# Two helices on a beta sheet: a minibinder for a DUF4402 protein

An exposed beta sheet poses an awkward chemical problem. Aromatic and aliphatic side chains stand among polar and charged ones, so a binder has to cover the greasy patches without leaving their polar neighbours short of hydrogen bonds. Here the sheet belonged to a DUF4402 domain-containing protein from Luteolibacter yonseiensis, and the binder was a helical protein of 91 residues. All structures and binding effects below were inferred by computation, not observed.

Target sequence: MKTITLVRLAIYASLLIGPVHAAGPAGKRFGGFAAKQTFSFRVQDRQAFESKGSATVQTFQIPTGVPKFGIGQKVKFTIGKNGQLQGPGFSLPLEQGNNGYNQYLTQATPKNPTPDTALLTKTSSGKARQVALYFFHGKKPGSRHSVTYLLK

Starting binder: MTREEALFVRADAQNKLALALEKGDVTEKDLEEIKALMKKLKVPDEDIKKLEKNVKDWKEGKVSPGEVLKVLGKILAKAFYENFFKGDDDD

This is the structural model for those sequences.
């Protein structure tokens, strides 16, 4: 009896038993993270831009309705029951994930048709490493604000 | 380009498209400017073509402005990760 034959049989048996994926409540993962899992990161950089017509300039103003975090502030993120990346003043659905990152993205608000988004990067072992947050805001016709936070 | 310059270029590209869609017309000039910003972010040609198709589909009434902006947002996030963000693995 050859070891290779036993391994091949075990692989086929697994395929015949699948497509059962263990997605029980405690074991379900969303882009590699479980619901209620938390991460804390500090704001390393905050950049805000205003675009009007064809011009874009840097600004220091954070529009009303965009989360306002200071440099060095510790921000807690939580994975929601449906895999959302949640934090103070935002909840962003998981759009896609791979070994390097999860992208989170939501529908535009009534005041900004551009979706807010986040990028959560991963270590080689799949742990949360860094977050980039992108908030878009369009309070006035013909103008857009964007605020980016980099957290680590 | 620095990470900060990349954040500016990303914001510029995204907001330029949003403003053009708000006006109801993405001109050839608008699209060429947005594509140039995407190239600065090292967006692959195939992803630039995907955006072009989505702008065409919007012009034909097949997709919403929000869908076009979502496509660009996904393209820019991928390019930003690959070229300006994934190298921070020491922490």
């Amino acid at each position: 009896m050859k070891t290779i034959t036993l391994v091949r049989l075990a692989i086929y048996a697994s395929l015949l038993i699948g497509p059962v994926h263990a997605a029980g409540p405690a074991g379900k993962r969303f882009g590699g993270f479980a619901a209620k899992q938390t991460f804390s990161f500090r704001v390393q950089d905050r950049q805000a831009f205003e675009s009007k017509g064809s011009a874009t300039v840097q600004t220091f103003q954070i529009p009303t309705g965009v989360p306002k975090f200071g440099i060095g502030q510790k921000v807690k993120f939580t994975i929601g029951k449906n895999g959302q990346l949640q934090g103070p003043g935002f909840s962003l659905p998981l759009e896609q994930g791979n070994n390097g990152y999860n992208q989170y993205l939501t529908q535009a608000t009534p005041k900004n048709p551009t979706p807010d988004t986040a990028l959560l990067t991963k270590t080689s072992s799949g742990k949360a490493r860094q977050v980039a947050l992108y908030f878009f805001h369009g309070k006035k016709p013909g103008s857009r604000h964007s605020v980016t936070y980099l957290l680590k | 380009m620095t990470r900060e310059e990349a954040l500016f270029v990303r914001a510029d590209a995204q907001n330029k498209l949003a403003l053009a869609l708000e006006k109801g017309d993405v001109t050839e000039k608008d699209l060429e400017e947005i594509k140039a910003l995407m190239k600065k972010l090292k967006v692959p040609d195939e992803d630039i073509k995907k955006l072009e198709k989505n702008v065409k589909d919007w012009k034909e009434g097949k997709v919403s402005p929000g869908e076009v902006l979502k496509v660009l947002g996904k393209i820019l996030a991928k390019a930003f990760y690959e070229n300006f963000f994934k190298g921070d693995d020491d922490d």

Binder helix 1 lay along target F49, Y134 and F136, while helix 4 crossed target E95, Q103 and T121. Each variant carried mutations in the binder and was compared with the baseline, the best design up to that point.

## Helix 1 and the aromatic patch

The first mutation, R10->Y, replaced an arginine that lay against target Y134 and hydrogen-bonded to it. The variant scored above the starting design and became the baseline. The tyrosine kept the contact without the hydrogen bond, and binder K16 and E33 gained bonds to target T56 and S54. Ring-to-ring packing may have helped, as may those distant adjustments.

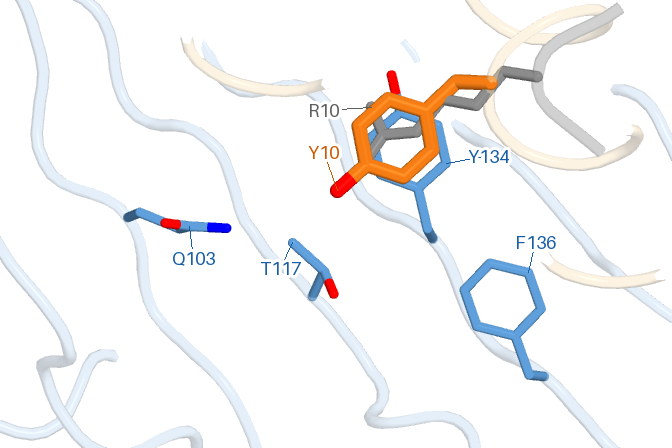
R10->Y, with the old side chain gray, the new one orange, and target Q103, T117, Y134 and F136 blue. In every panel, a dashed line is a polar contact in that particular model; the text follows the consensus of the predictions, so the two can differ.

E4->K, F8->K and A18->L came together. Binder E4 had sat near the like charge of target D45 and made a backbone hydrogen bond to Q47; F8 had rested on target F49 and T56, and A18 on target R144. The modelled interaction got weaker. K4 bonded to target Q58, K8 kept its neighbours and bonded to the T56 backbone, and L18 still met R144. These contacts offered no obvious explanation.

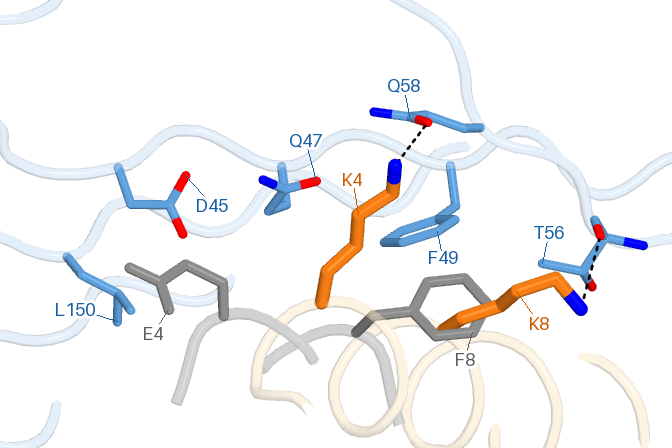
E4->K and F8->K beside target D45, Q47, F49, T56 and Q58.

The next variant combined A11->Q, at a contact with target F136; K70->E, at a salt bridge to target E95; and F85->M, at a contact with target T121, Q130 and L150. It scored far below the baseline. Q11 hydrogen-bonded to target S146 and T148, M85 traded L150 for A132, and E70 lost the bridge. Placing an acid near E95 was plausibly costly, though no mutation was isolated.

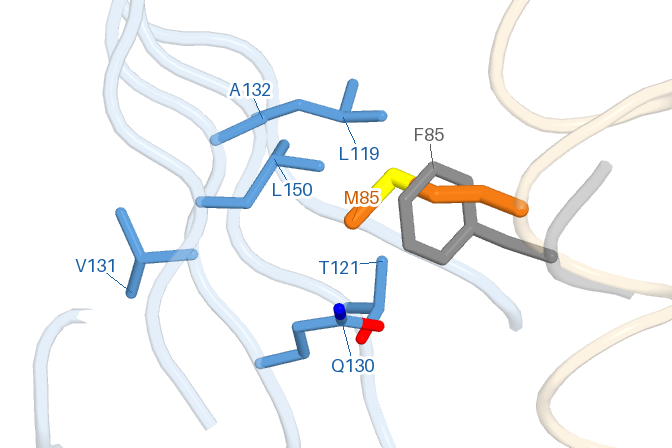
F85->M among target L119, T121, Q130, A132 and L150.

A18->L was then tested alone, enlarging the alanine that touched target R144. The modelled interaction weakened. Leucine also reached target P113, but neighbouring binder L19 lost contact with target S143 and R144. The extra bulk may have disturbed how this end of the helix settled.

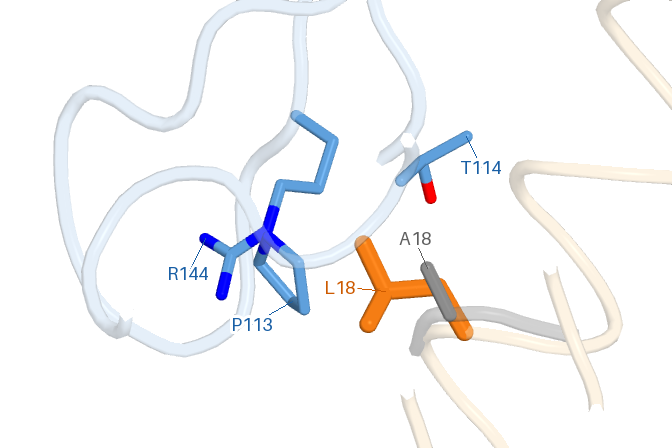
A18->L near target P113, T114 and R144.

## The two helices across the sheet

Y81->H and D88->E changed the binder's C-terminal end. Y81 had covered target G100, Y101 and T121, while D88 had hydrogen-bonded to target R129 and Q130 and formed a salt bridge with K152. This pair fell far below the baseline. The smaller H81 retained only Y101, and E88 merely grazed R129. Either loss could have mattered; even a mutation that preserves charge can put it out of reach of its partners.

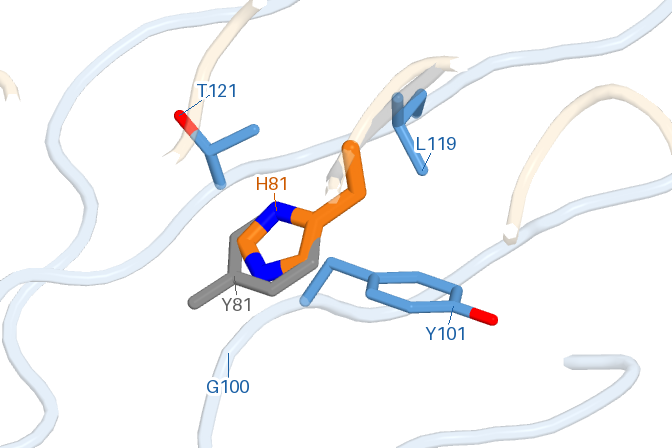
Y81->H beside target G100, Y101, L119 and T121.

L7->K was paired with K16->L. Binder L7 had lain against target Y134 and L150, and K16 had hydrogen-bonded to target T56 and the S54 backbone. The modelled interaction became much weaker. K7 formed a salt bridge with target D45 and met F49 and T148, but left its old partners, while L16 could not make the lysine's bonds. The new bridge apparently did not repay the lost packing and hydrogen bonds.

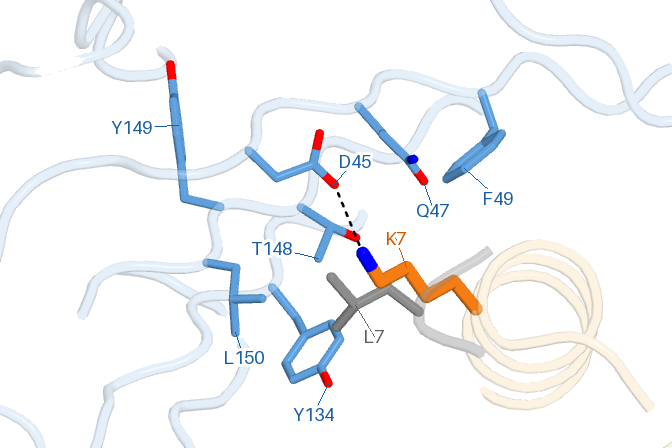
L7->K among target D45, F49, Y134, T148 and L150.

Y10->H put a smaller, more polar ring where the binder's tyrosine met target Y134. It scored below the baseline. Histidine touched both target Y134 and F136, although binder Q14 lost target T114. Perhaps the shorter side chain filled this space less well; the contacts alone did not settle it.

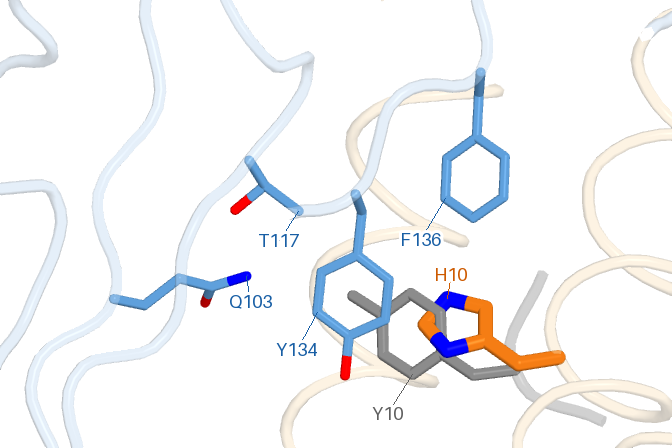
Y10->H near target Q103, T117, Y134 and F136.

E4->M removed the binder acid beside target D45 and Q47, and was accompanied by A18->L at target R144. The result was a much weaker modelled interaction. M4 touched Q47 without the earlier backbone hydrogen bond, and L18 spread over target P113, F136 and R144. Since A18->L alone had cost less, methionine probably added to the penalty, despite removing a like-charge pair.

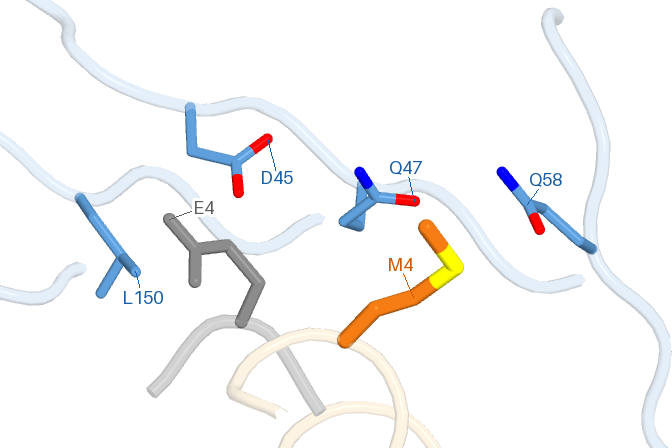
E4->M beside target D45, Q47, Q58 and L150.

Another variant joined E4->W, Y81->W and D89->P. Binder E4 had contacted target D45 and Q47, Y81 had covered target G100, Y101 and T121, and D89 had only brushed target R129. It scored well below the baseline, by a large margin. W81 kept the tyrosine's partners, P89 stayed marginal, and W4 hardly reached Q47. A large hydrophobe left with little to cover was one possible cause.

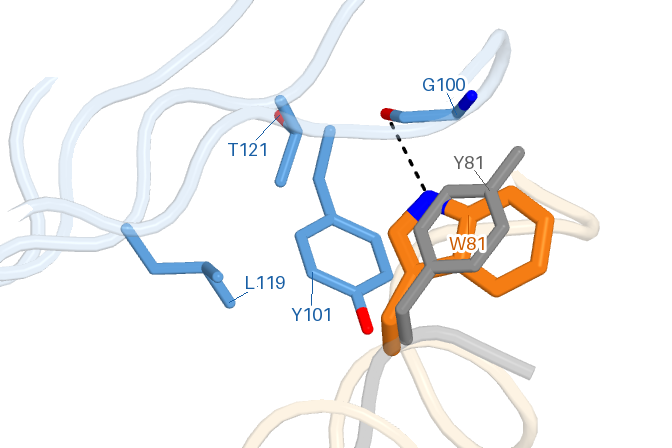
Y81->W beside target G100, Y101, L119 and T121.

Y10->K, K70->A and F85->V altered the binder's contact with target Y134, its bridge to target E95, and its cover over target T121, Q130 and L150, respectively. The modelled interaction weakened sharply. K10 stayed on Y134, A70 lost the bridge and scarcely touched target L105, and V85 kept only T121. The shared blame could not be divided, but once again a steep drop accompanied the loss of K70.

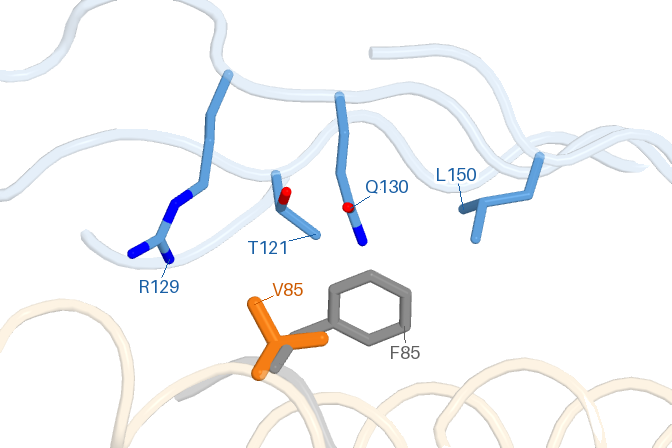
F85->V near target T121, R129, Q130 and L150.

## The rim and helix 4

E33->D shortened a helix 2 residue that hydrogen-bonded to target S54, while G66->N added a side chain where helix 4 skimmed target A108 and P113. The variant scored below the baseline. N66 settled against A108, but D33 had no lasting target contact, and binder K16 lost its bond to target T56. A loosened polar network at the rim was a plausible reason.

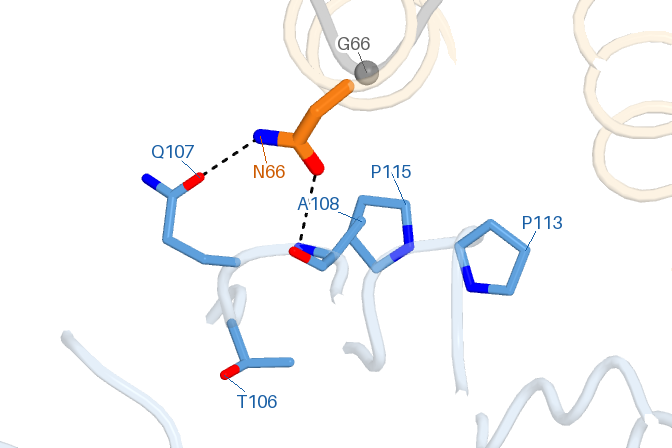
G66->N near target Q107, A108, P113 and P115.

F8->K, K78->I and F85->V followed. Binder F8 had rested on target F49 and T56, K78 had barely reached target Y101, and F85 had covered target T121, Q130 and L150. The modelled interaction got stronger, and all three mutations entered the baseline.

The binder shifted its pose. K8 kept both neighbours and bonded to the T56 backbone, I78 lay against target Y101 and Q103, and V85 met L150. Binder E4 left target D45 and hydrogen-bonded to Q58. F8->K and F85->V had each appeared in losing variants, so the gain may have come from I78 or from the combination and its new fit.

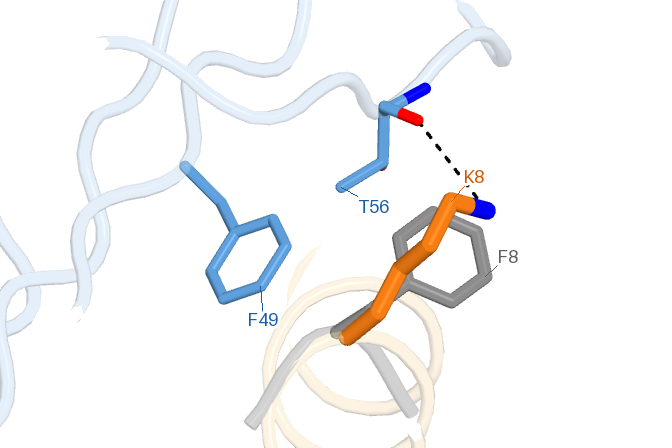
F8->K beside target F49 and T56, with the old binder laid onto the new pose.

K70->Y, on its own, replaced the lysine that bridged to target E95 and leaned on L105. It scored below the new baseline. Tyrosine touched both residues and even hydrogen-bonded to E95. A neutral hydrogen bond thus seemed a poor substitute for the charge pair, consistent with the variants carrying glutamate or alanine here.

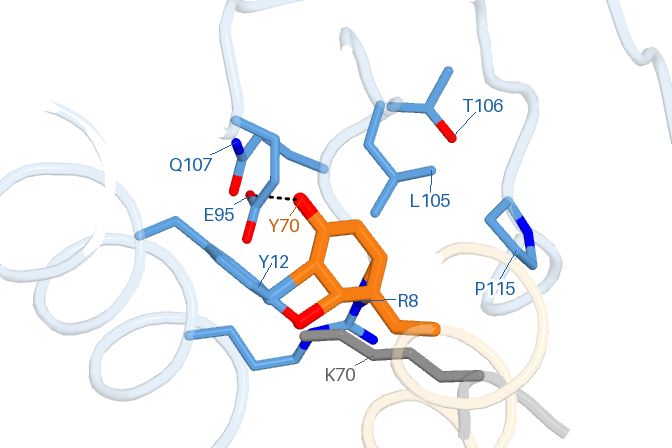
K70->Y near target E95, L105, Q107 and P115.

## Around target Y134, F49 and F136

Y10->R and F80->D replaced binder aromatics that both lay against target Y134. This variant scored above the baseline and took its place. Both new residues stayed on Y134, and D80 hydrogen-bonded to it. Elsewhere, binder R3 gained a salt bridge to target D45, and A77 reached target L119. Tyrosine had earlier outscored arginine at position 10, so the preference probably depended on context, perhaps the new acid or the shifted pose.

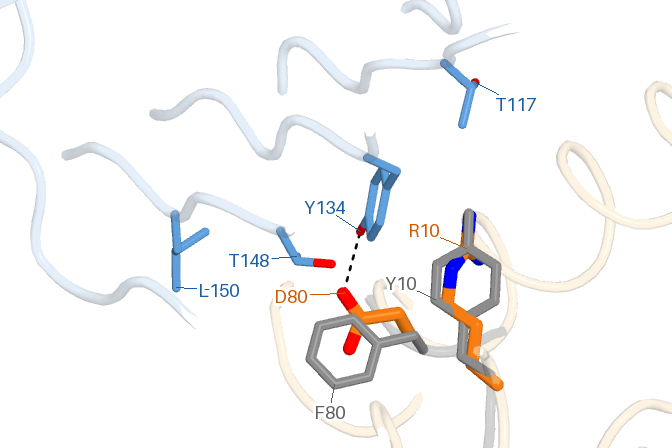
Y10->R and F80->D around target T117, Y134, T148 and L150.

K8->V came with L69->N. Binder K8 had touched target F49 and bonded to the T56 backbone, and L69 had touched target T114. The modelled interaction was essentially unchanged, and the baseline stayed. V8 kept only F49, and N69 made no steady contact. The lost contacts may have been dispensable, or offset by a new bond from binder Y81 to the target G100 backbone.

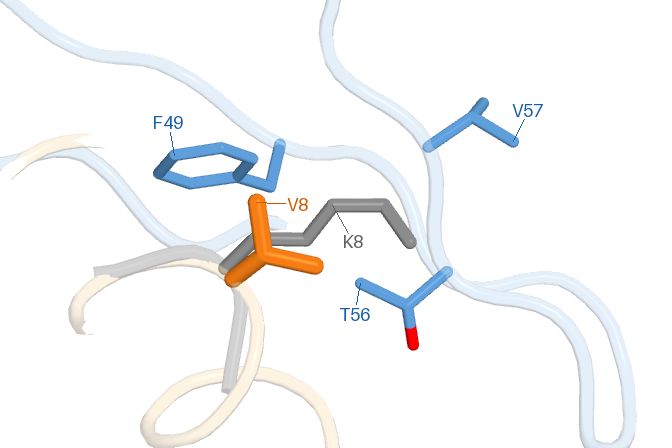
K8->V beside target F49, T56 and V57.

Q14->R and A77->K lengthened a binder residue touching target F136 and another tucked against target L119 and Y134. The variant landed far below the baseline. R14 stayed on F136, while K77 pushed among target T117, A118, L119 and Y134 and bonded to Q103. Binder E22 lost target P141 and G142. Crowding a charge into an alanine-sized space may have pried the interface apart, though R14 could have contributed.

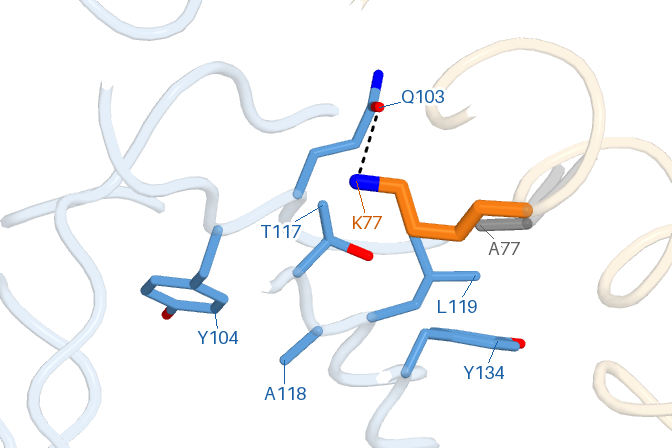
A77->K among target Q103, T117, A118, L119 and Y134.

K8->R and D80->E preserved the charges of the binder residues bonded to the target T56 backbone and target Y134, respectively. The modelled interaction got weaker. R8 kept only target F49, and E80 retained its hydrogen bond but no longer lay close against Y134. Because the valine variant had lost T56 without a net penalty, the longer acid was the likelier culprit.

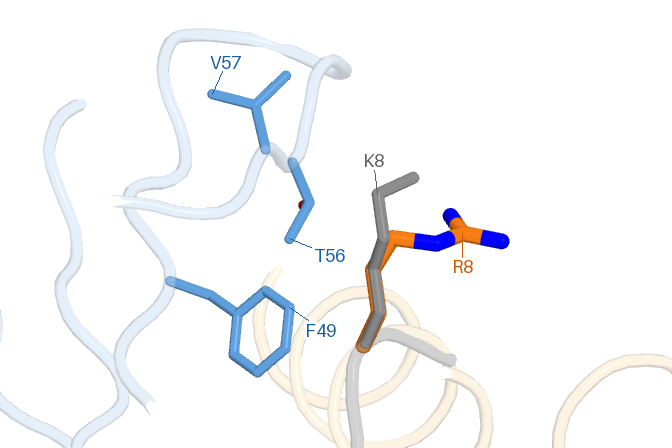
K8->R beside target F49, T56 and V57.

Q14->V and D91->E changed the binder's contact with target F136 and a tail residue that skimmed target T123 and S124. The variant scored about level with the baseline, which was retained. V14 still touched F136, and E91 had no stable partner. The glutamine's amide therefore seemed unnecessary for this contact.

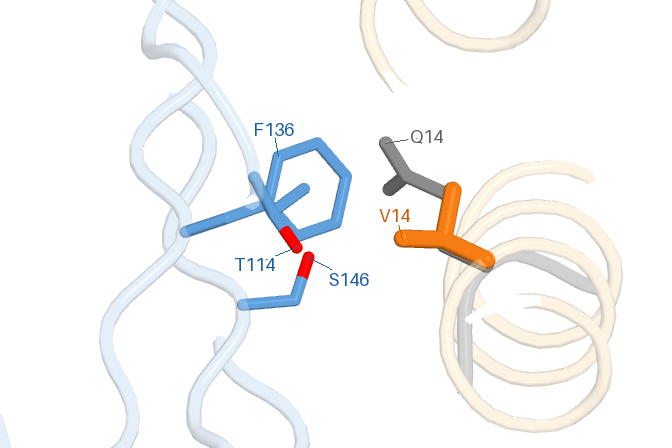
Q14->V near target T114, F136 and S146.

## The interface as a whole

The best design carried F8->K, K78->I, F80->D and F85->V, with position 10 back at arginine. It scored far above the starting binder, and its interface was predicted with confidence.

Final binder: MTREEALKVRADAQNKLALALEKGDVTEKDLEEIKALMKKLKVPDEDIKKLEKNVKDWKEGKVSPGEVLKVLGKILAIADYENFVKGDDDD

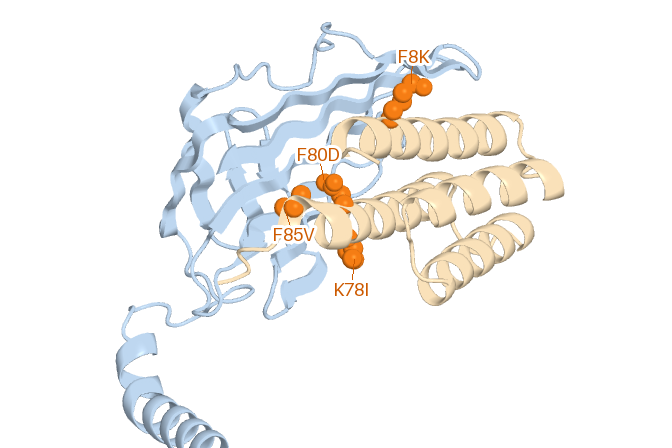
The final complex, with the target pale blue, the binder pale orange, and side chains that differ from the start as orange spheres.

On helix 1, the predictions favored keeping hydrophobic L7 against target F49 and T148, and a small A18 beside target R144. Binder R3, E4 and E22 supplied polar contacts with target D45, Q58 and R144, respectively. Positions 8 and 14 appeared more forgiving, each accepting valine in a paired variant.

On helix 4, they favored a positive K70 at target E95, which binder K74 also bridged, along with a small A77 over target L119 and tyrosine at 81 across target G100, Y101 and T121. Compact hydrophobic I78 and V85, meeting target Q103 and L150, were favored as part of a group with K8. So was the pairing of R10 with a short, hydrogen-bonding D80 at target Y134.

The predictions argued against losing the charge at 70 or enlarging 18. Less certainly, because these mutations came with others, they disfavored bulky hydrophobes at 4, lysine at 7 or 77, and a longer acid at 80. Overall, they favored side chains matched in size and charge to their sites over those that simply touched more of the target.